Side-chain replacements in a minibinder against a bacterial lipoprotein

Target sequence: MKNAHTISLIVRGCRLGHASPIFLILLFLQGCATNPSEMVPTDAVVIKTHPKTVAVGTVNGNWPPLVHSEDFKQALEDSLLRYRSFSRVVKANSGEDYRIEATLLEMKQPFAGFSFNIKSIIHWRLINARTGQVVWDQTISRHFSGQAFVAAHRAQLSNEGSIRENIKAALQEIGQLSL

Starting binder sequence: NEEIEDLEEDARGIAAMQEEVREEIEEYAEQIAEAEAEGSPELPVLRESYSANIELYGANEAKYRRIRRRLRRLRQ

The target was a bacterial protein containing an ABC-type transport auxiliary lipoprotein component domain. Its site included a strand and loop from E106 to F116, a loop and helix from F149 to A155, and a hydrophobic patch at P65 and L66. The 76-residue binder faced these with two helices.

All structures and binding changes here were computed predictions, not measurements. Each round made one replacement in the parent sequence, the best design up to that point.

The first round, E to D at position 9, gave what was probably a better binder, according to the model. On the first helix, E9 had only grazed target Q109, and the shorter D9 lay lightly against Q109, P110 and F111. The binder shifted, its R12 settled against target F111, and its K63 traded a hydrogen bond to the target's M107 backbone for one to Q109. The benefit may have come from this repositioning. D9 was carried forward.

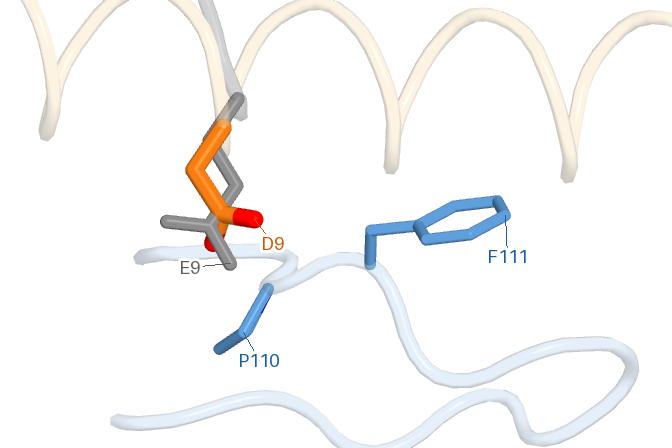
E to D at position 9 near target P110 and F111, with the old side chain gray, the new one orange and target residues blue. The close-ups each come from a single predicted structure, whose polar contacts are dashed; the text goes by what most predictions agree on, which may be fewer bonds.

With R to I at position 12, binding was expected to decrease relative to the parent sequence. The long arginine had rested against target F111, whereas isoleucine made no lasting contact. The binder moved and K63 returned to its earlier partner. Reaching the aromatic ring apparently mattered more than being hydrophobic, and R12 stayed.

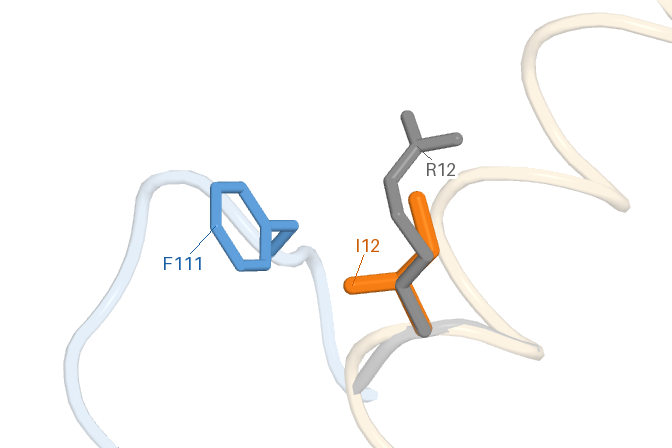
R to I at position 12 near target F111, with the old binder overlaid on the new pose.

The variant with A to I at position 59 was predicted to engage the target more strongly than the parent did. Both residues sat on the second helix against target P65 and L66, but the larger isoleucine presumably covered this nonpolar patch more fully. Binder E55 lost its packing on L66, while D9 settled onto target P110 and K63 regained its bond to the M107 backbone. I59 joined D9 in the parent sequence.

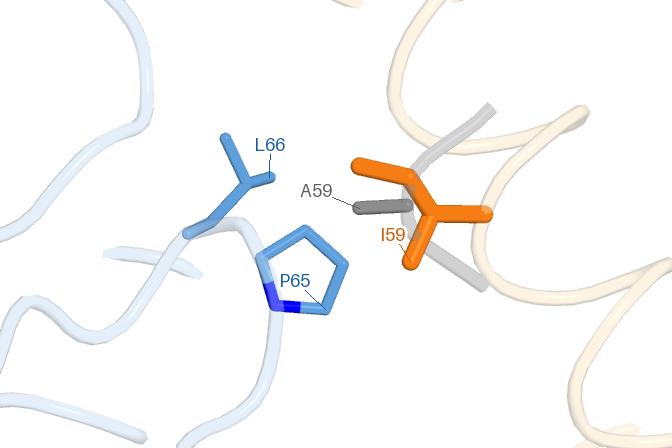
A to I at position 59 beside target P65 and L66.

Once D to L at position 10 was introduced, the design became a weaker binder in the prediction. Leucine removed a like-charge pairing with target E106 and still lay against K108, but could not keep the aspartate's hydrogen bond to the Q109 backbone. The binder shifted, and although its M17 reached target I118, D9 and A16 lost their contacts with the loop at P110 and F111. Anchoring this loop seemed to outweigh relieving the repulsion, and D10 was retained.

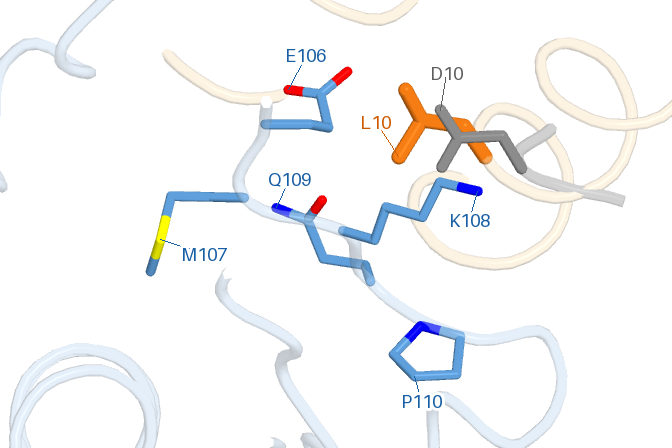
D to L at position 10 beside target residues E106 to P110.

E to V at position 19 was modelled as a probably neutral change. Neither side chain on the first helix made steady contact with the target, so the parent was kept.

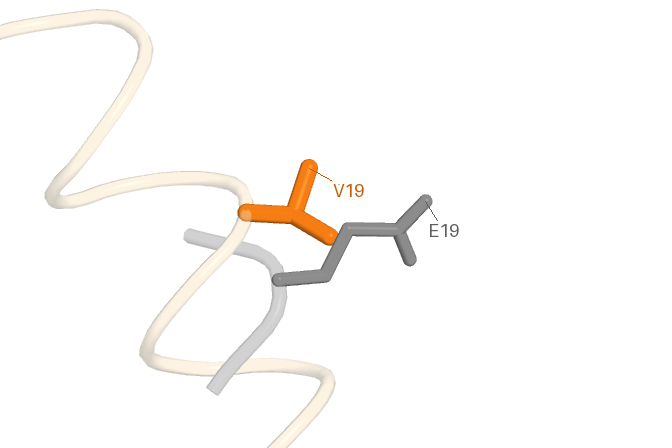
E to V at position 19, with no target residue near enough to draw.

After Y to L at position 28, binding was expected to fall below that of the parent. The tyrosine had only brushed target F149 and V150; leucine lost even that, and the binder shifted. Such light contacts did not readily explain the loss, though the ring may have helped position the helices. Y28 remained.

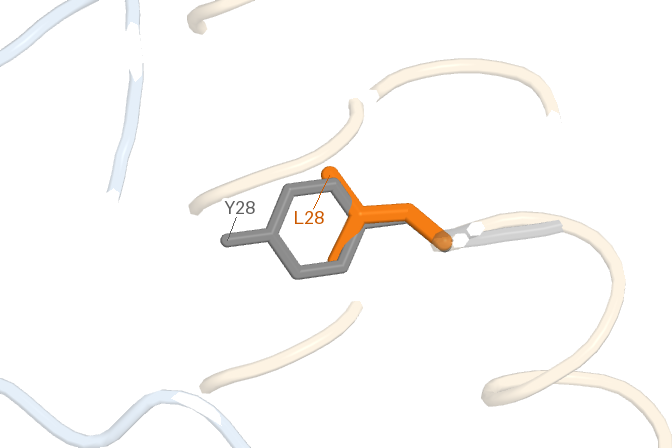
Y to L at position 28, with the old binder overlaid on the new pose and no target residue close by.

The variant with M to E at position 17 engaged the target about as strongly as the parent in the model. Glutamate kept methionine's packing against target Q109 and F116 and added a hydrogen bond to Q109. Binder N60 also bonded to Q109, and D10 formed a salt bridge with target K108. The cost of removing water from a charged group may have offset these additions. M17 was kept.

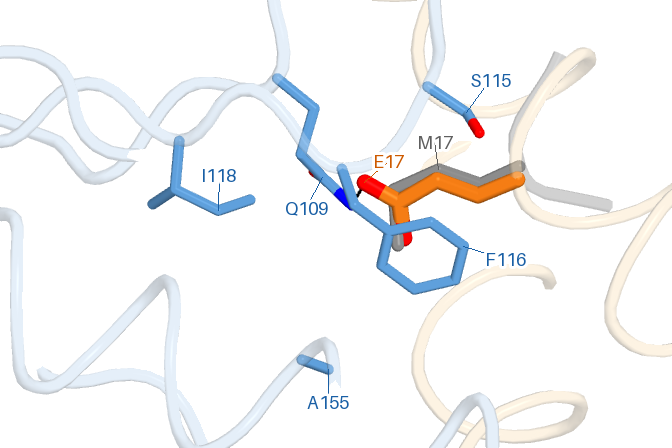
M to E at position 17 among target Q109, S115, F116, I118 and A155.

L to D at position 56 made the design a far weaker predicted binder. From the second helix, leucine had packed against target A151 and A155; with aspartate, the model could not place the binder reliably. Two alanine methyl groups offer a carboxylate no partner, which probably explained the loss. L56 stayed.

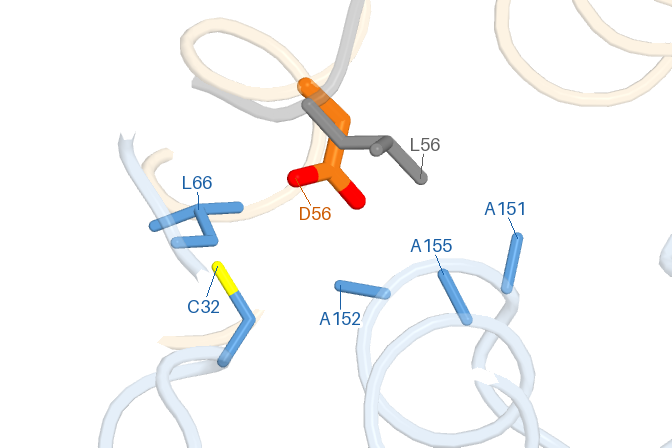
L to D at position 56 near target A151, A152 and A155, with the variant overlaid on the earlier pose.

G to W at position 39 appeared neutral in the prediction. In the binder's connecting loop, even tryptophan found no lasting target contact, and the parent stood.

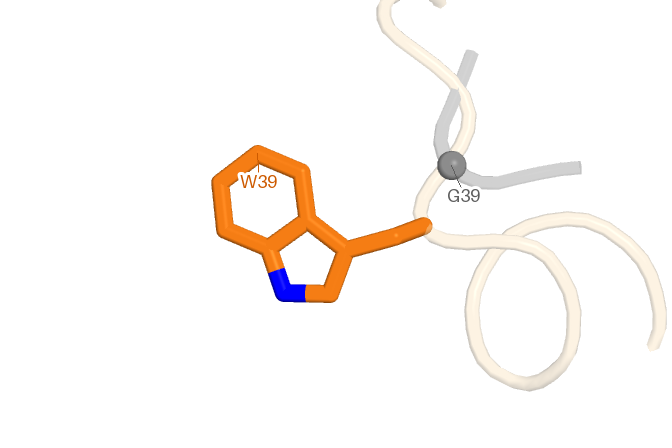
G to W at position 39, with no target residue near enough to draw.

With D to Y at position 9, binding was expected to drop sharply. In the parent, D9 packed on target P110 and accepted a hydrogen bond from the F111 backbone. Tyrosine lay against F111 but lost both interactions. As the binder shifted, its A16 left F111, and D10 exchanged its K108 packing and Q109 backbone bond for a salt bridge to K108. Since glutamate had also fared worse than aspartate, this spot seemed to suit a short hydrogen-bond acceptor. D9 was retained.

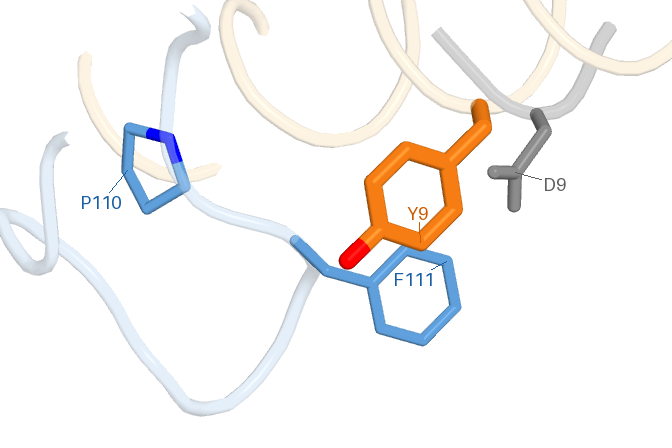
D to Y at position 9 beside target P110 and F111.

The variant with E to S at position 55 was predicted to engage the target about as well as the parent. Glutamate had skimmed target C32 and L66, and serine skimmed L29, Q30 and G31 instead. The binder shifted and its V45 met target I7, without evident benefit. E55 stayed at this apparently peripheral position.

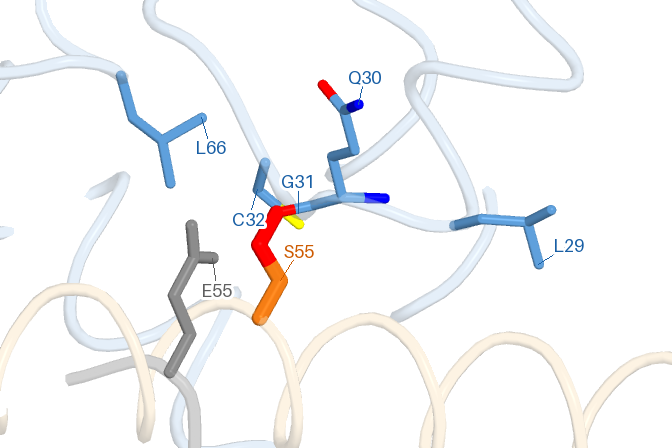
E to S at position 55 near target L29, Q30, G31, C32 and L66.

P to A at position 44 left the modelled binding neither tighter nor weaker. Neither residue on the second helix held a target contact, and the proline was kept.

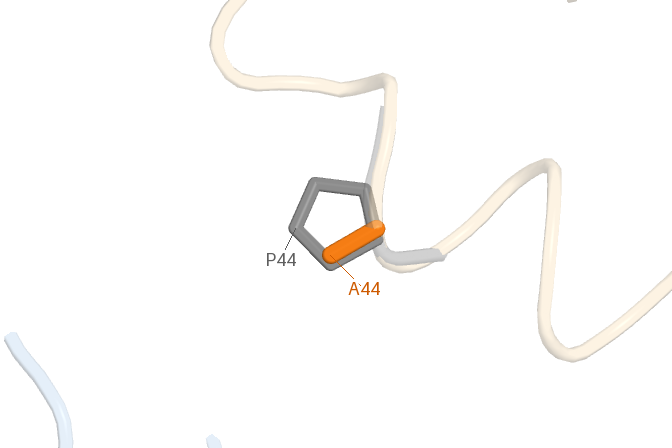
P to A at position 44, with the old binder overlaid on the new pose and no target residue close by.

I to V at position 14 was probably neutral, by the model's estimate. Valine, one carbon smaller, preserved the packing against target Q109, which suggested that either branched side chain sufficed. Binder M17 reached target I118 and N60 bonded to Q109, but the parent was not displaced.

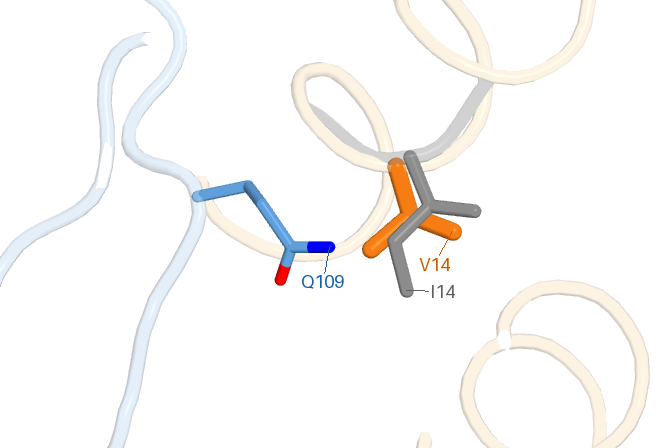
I to V at position 14 beside target Q109.

After E to A at position 24, binding was expected to fall far below the parent's. From the first helix, glutamate had formed a salt bridge with target R154, packed against A151 and hydrogen-bonded to its backbone. Alanine has neither the reach nor the charge for this, and no reliable binding pose emerged. E24 remained.

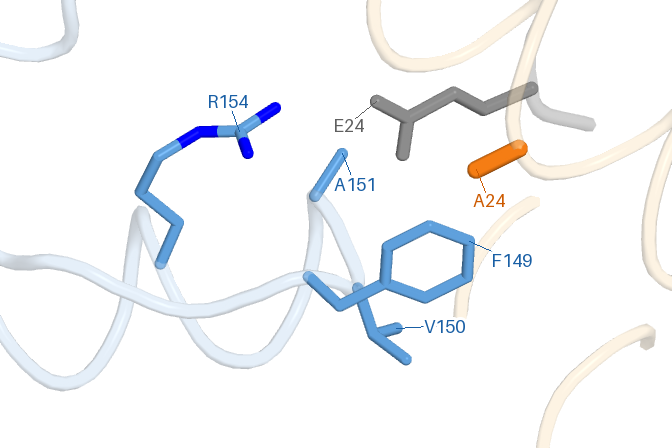
E to A at position 24 near target F149, V150, A151 and R154.

The variant with E to M at position 24 was predicted to engage the target much less strongly than the parent. Methionine offered comparable length, yet again the binder could not be placed with confidence. The carboxylate therefore seemed to be what mattered, although these variants did not separate the salt bridge from the backbone bond. E24 was kept.

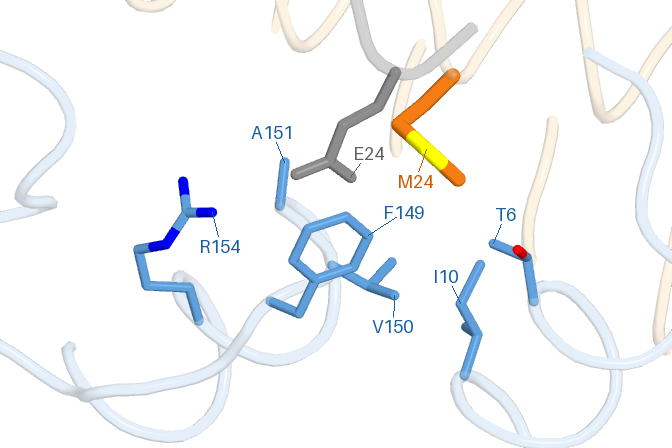
E to M at position 24 near target F149, V150, A151 and R154.

With E to D at position 42, predicted binding became neither tighter nor weaker. Both acids, near the start of the second helix, lacked steady target contacts, and the parent was unchanged.

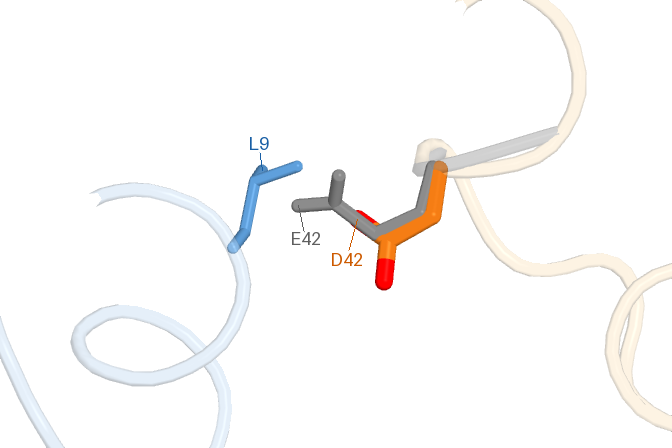
E to D at position 42 near target L9, with the old binder overlaid on the new pose.

P to S at position 41 was likewise modelled as neutral. Neither loop residue engaged the target consistently, so the proline stayed.

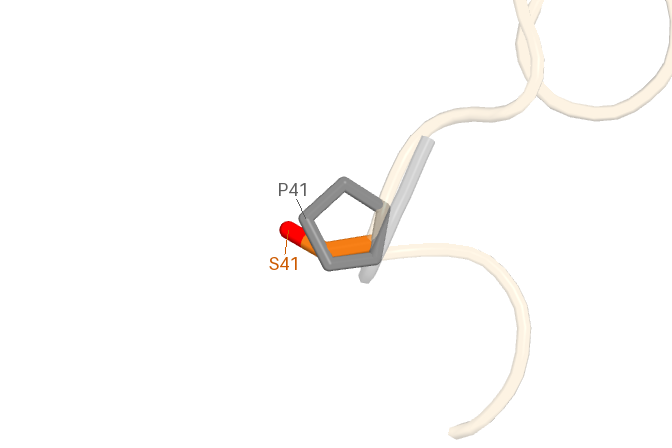
P to S at position 41, with the old binder overlaid on the new pose and no target residue close by.

The best design carried two replacements, E to D at position 9 and A to I at position 59. It was predicted to bind far better than the starting binder, with a confidently modelled interface.

Final binder sequence: NEEIEDLEDDARGIAAMQEEVREEIEEYAEQIAEAEAEGSPELPVLRESYSANIELYGINEAKYRRIRRRLRRLRQ

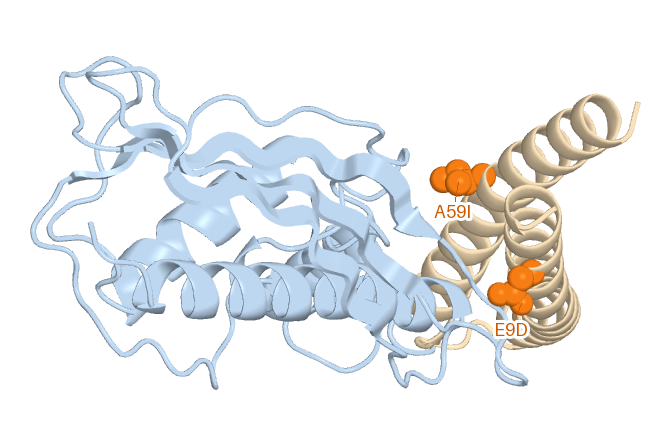
The final complex, with the target pale blue, the binder pale orange and the replaced side chains as orange spheres.

Against this target, the predictions favored acidic anchors combined with nonpolar packing. On the binder's first helix, they favored aspartates at 9 and 10 to bond with the target's F111 and Q109 backbone, a long arginine at 12 to reach F111, and glutamate at 24 for R154 and the A151 backbone. On the second helix, they favored leucine at 56 against target A151 and A155, and isoleucine over alanine at 59 against P65 and L66. Binder E20, S49, N53 and K63 also made contacts but were never varied.

The replacements tried at binder positions 14, 17, 19, 39, 41, 42, 44 and 55 made little predicted difference. The predictions argued against trading the acidic anchors for hydrophobic residues, adding bulk at 9, putting an acid at 56, or replacing R12 or Y28 with a smaller aliphatic side chain.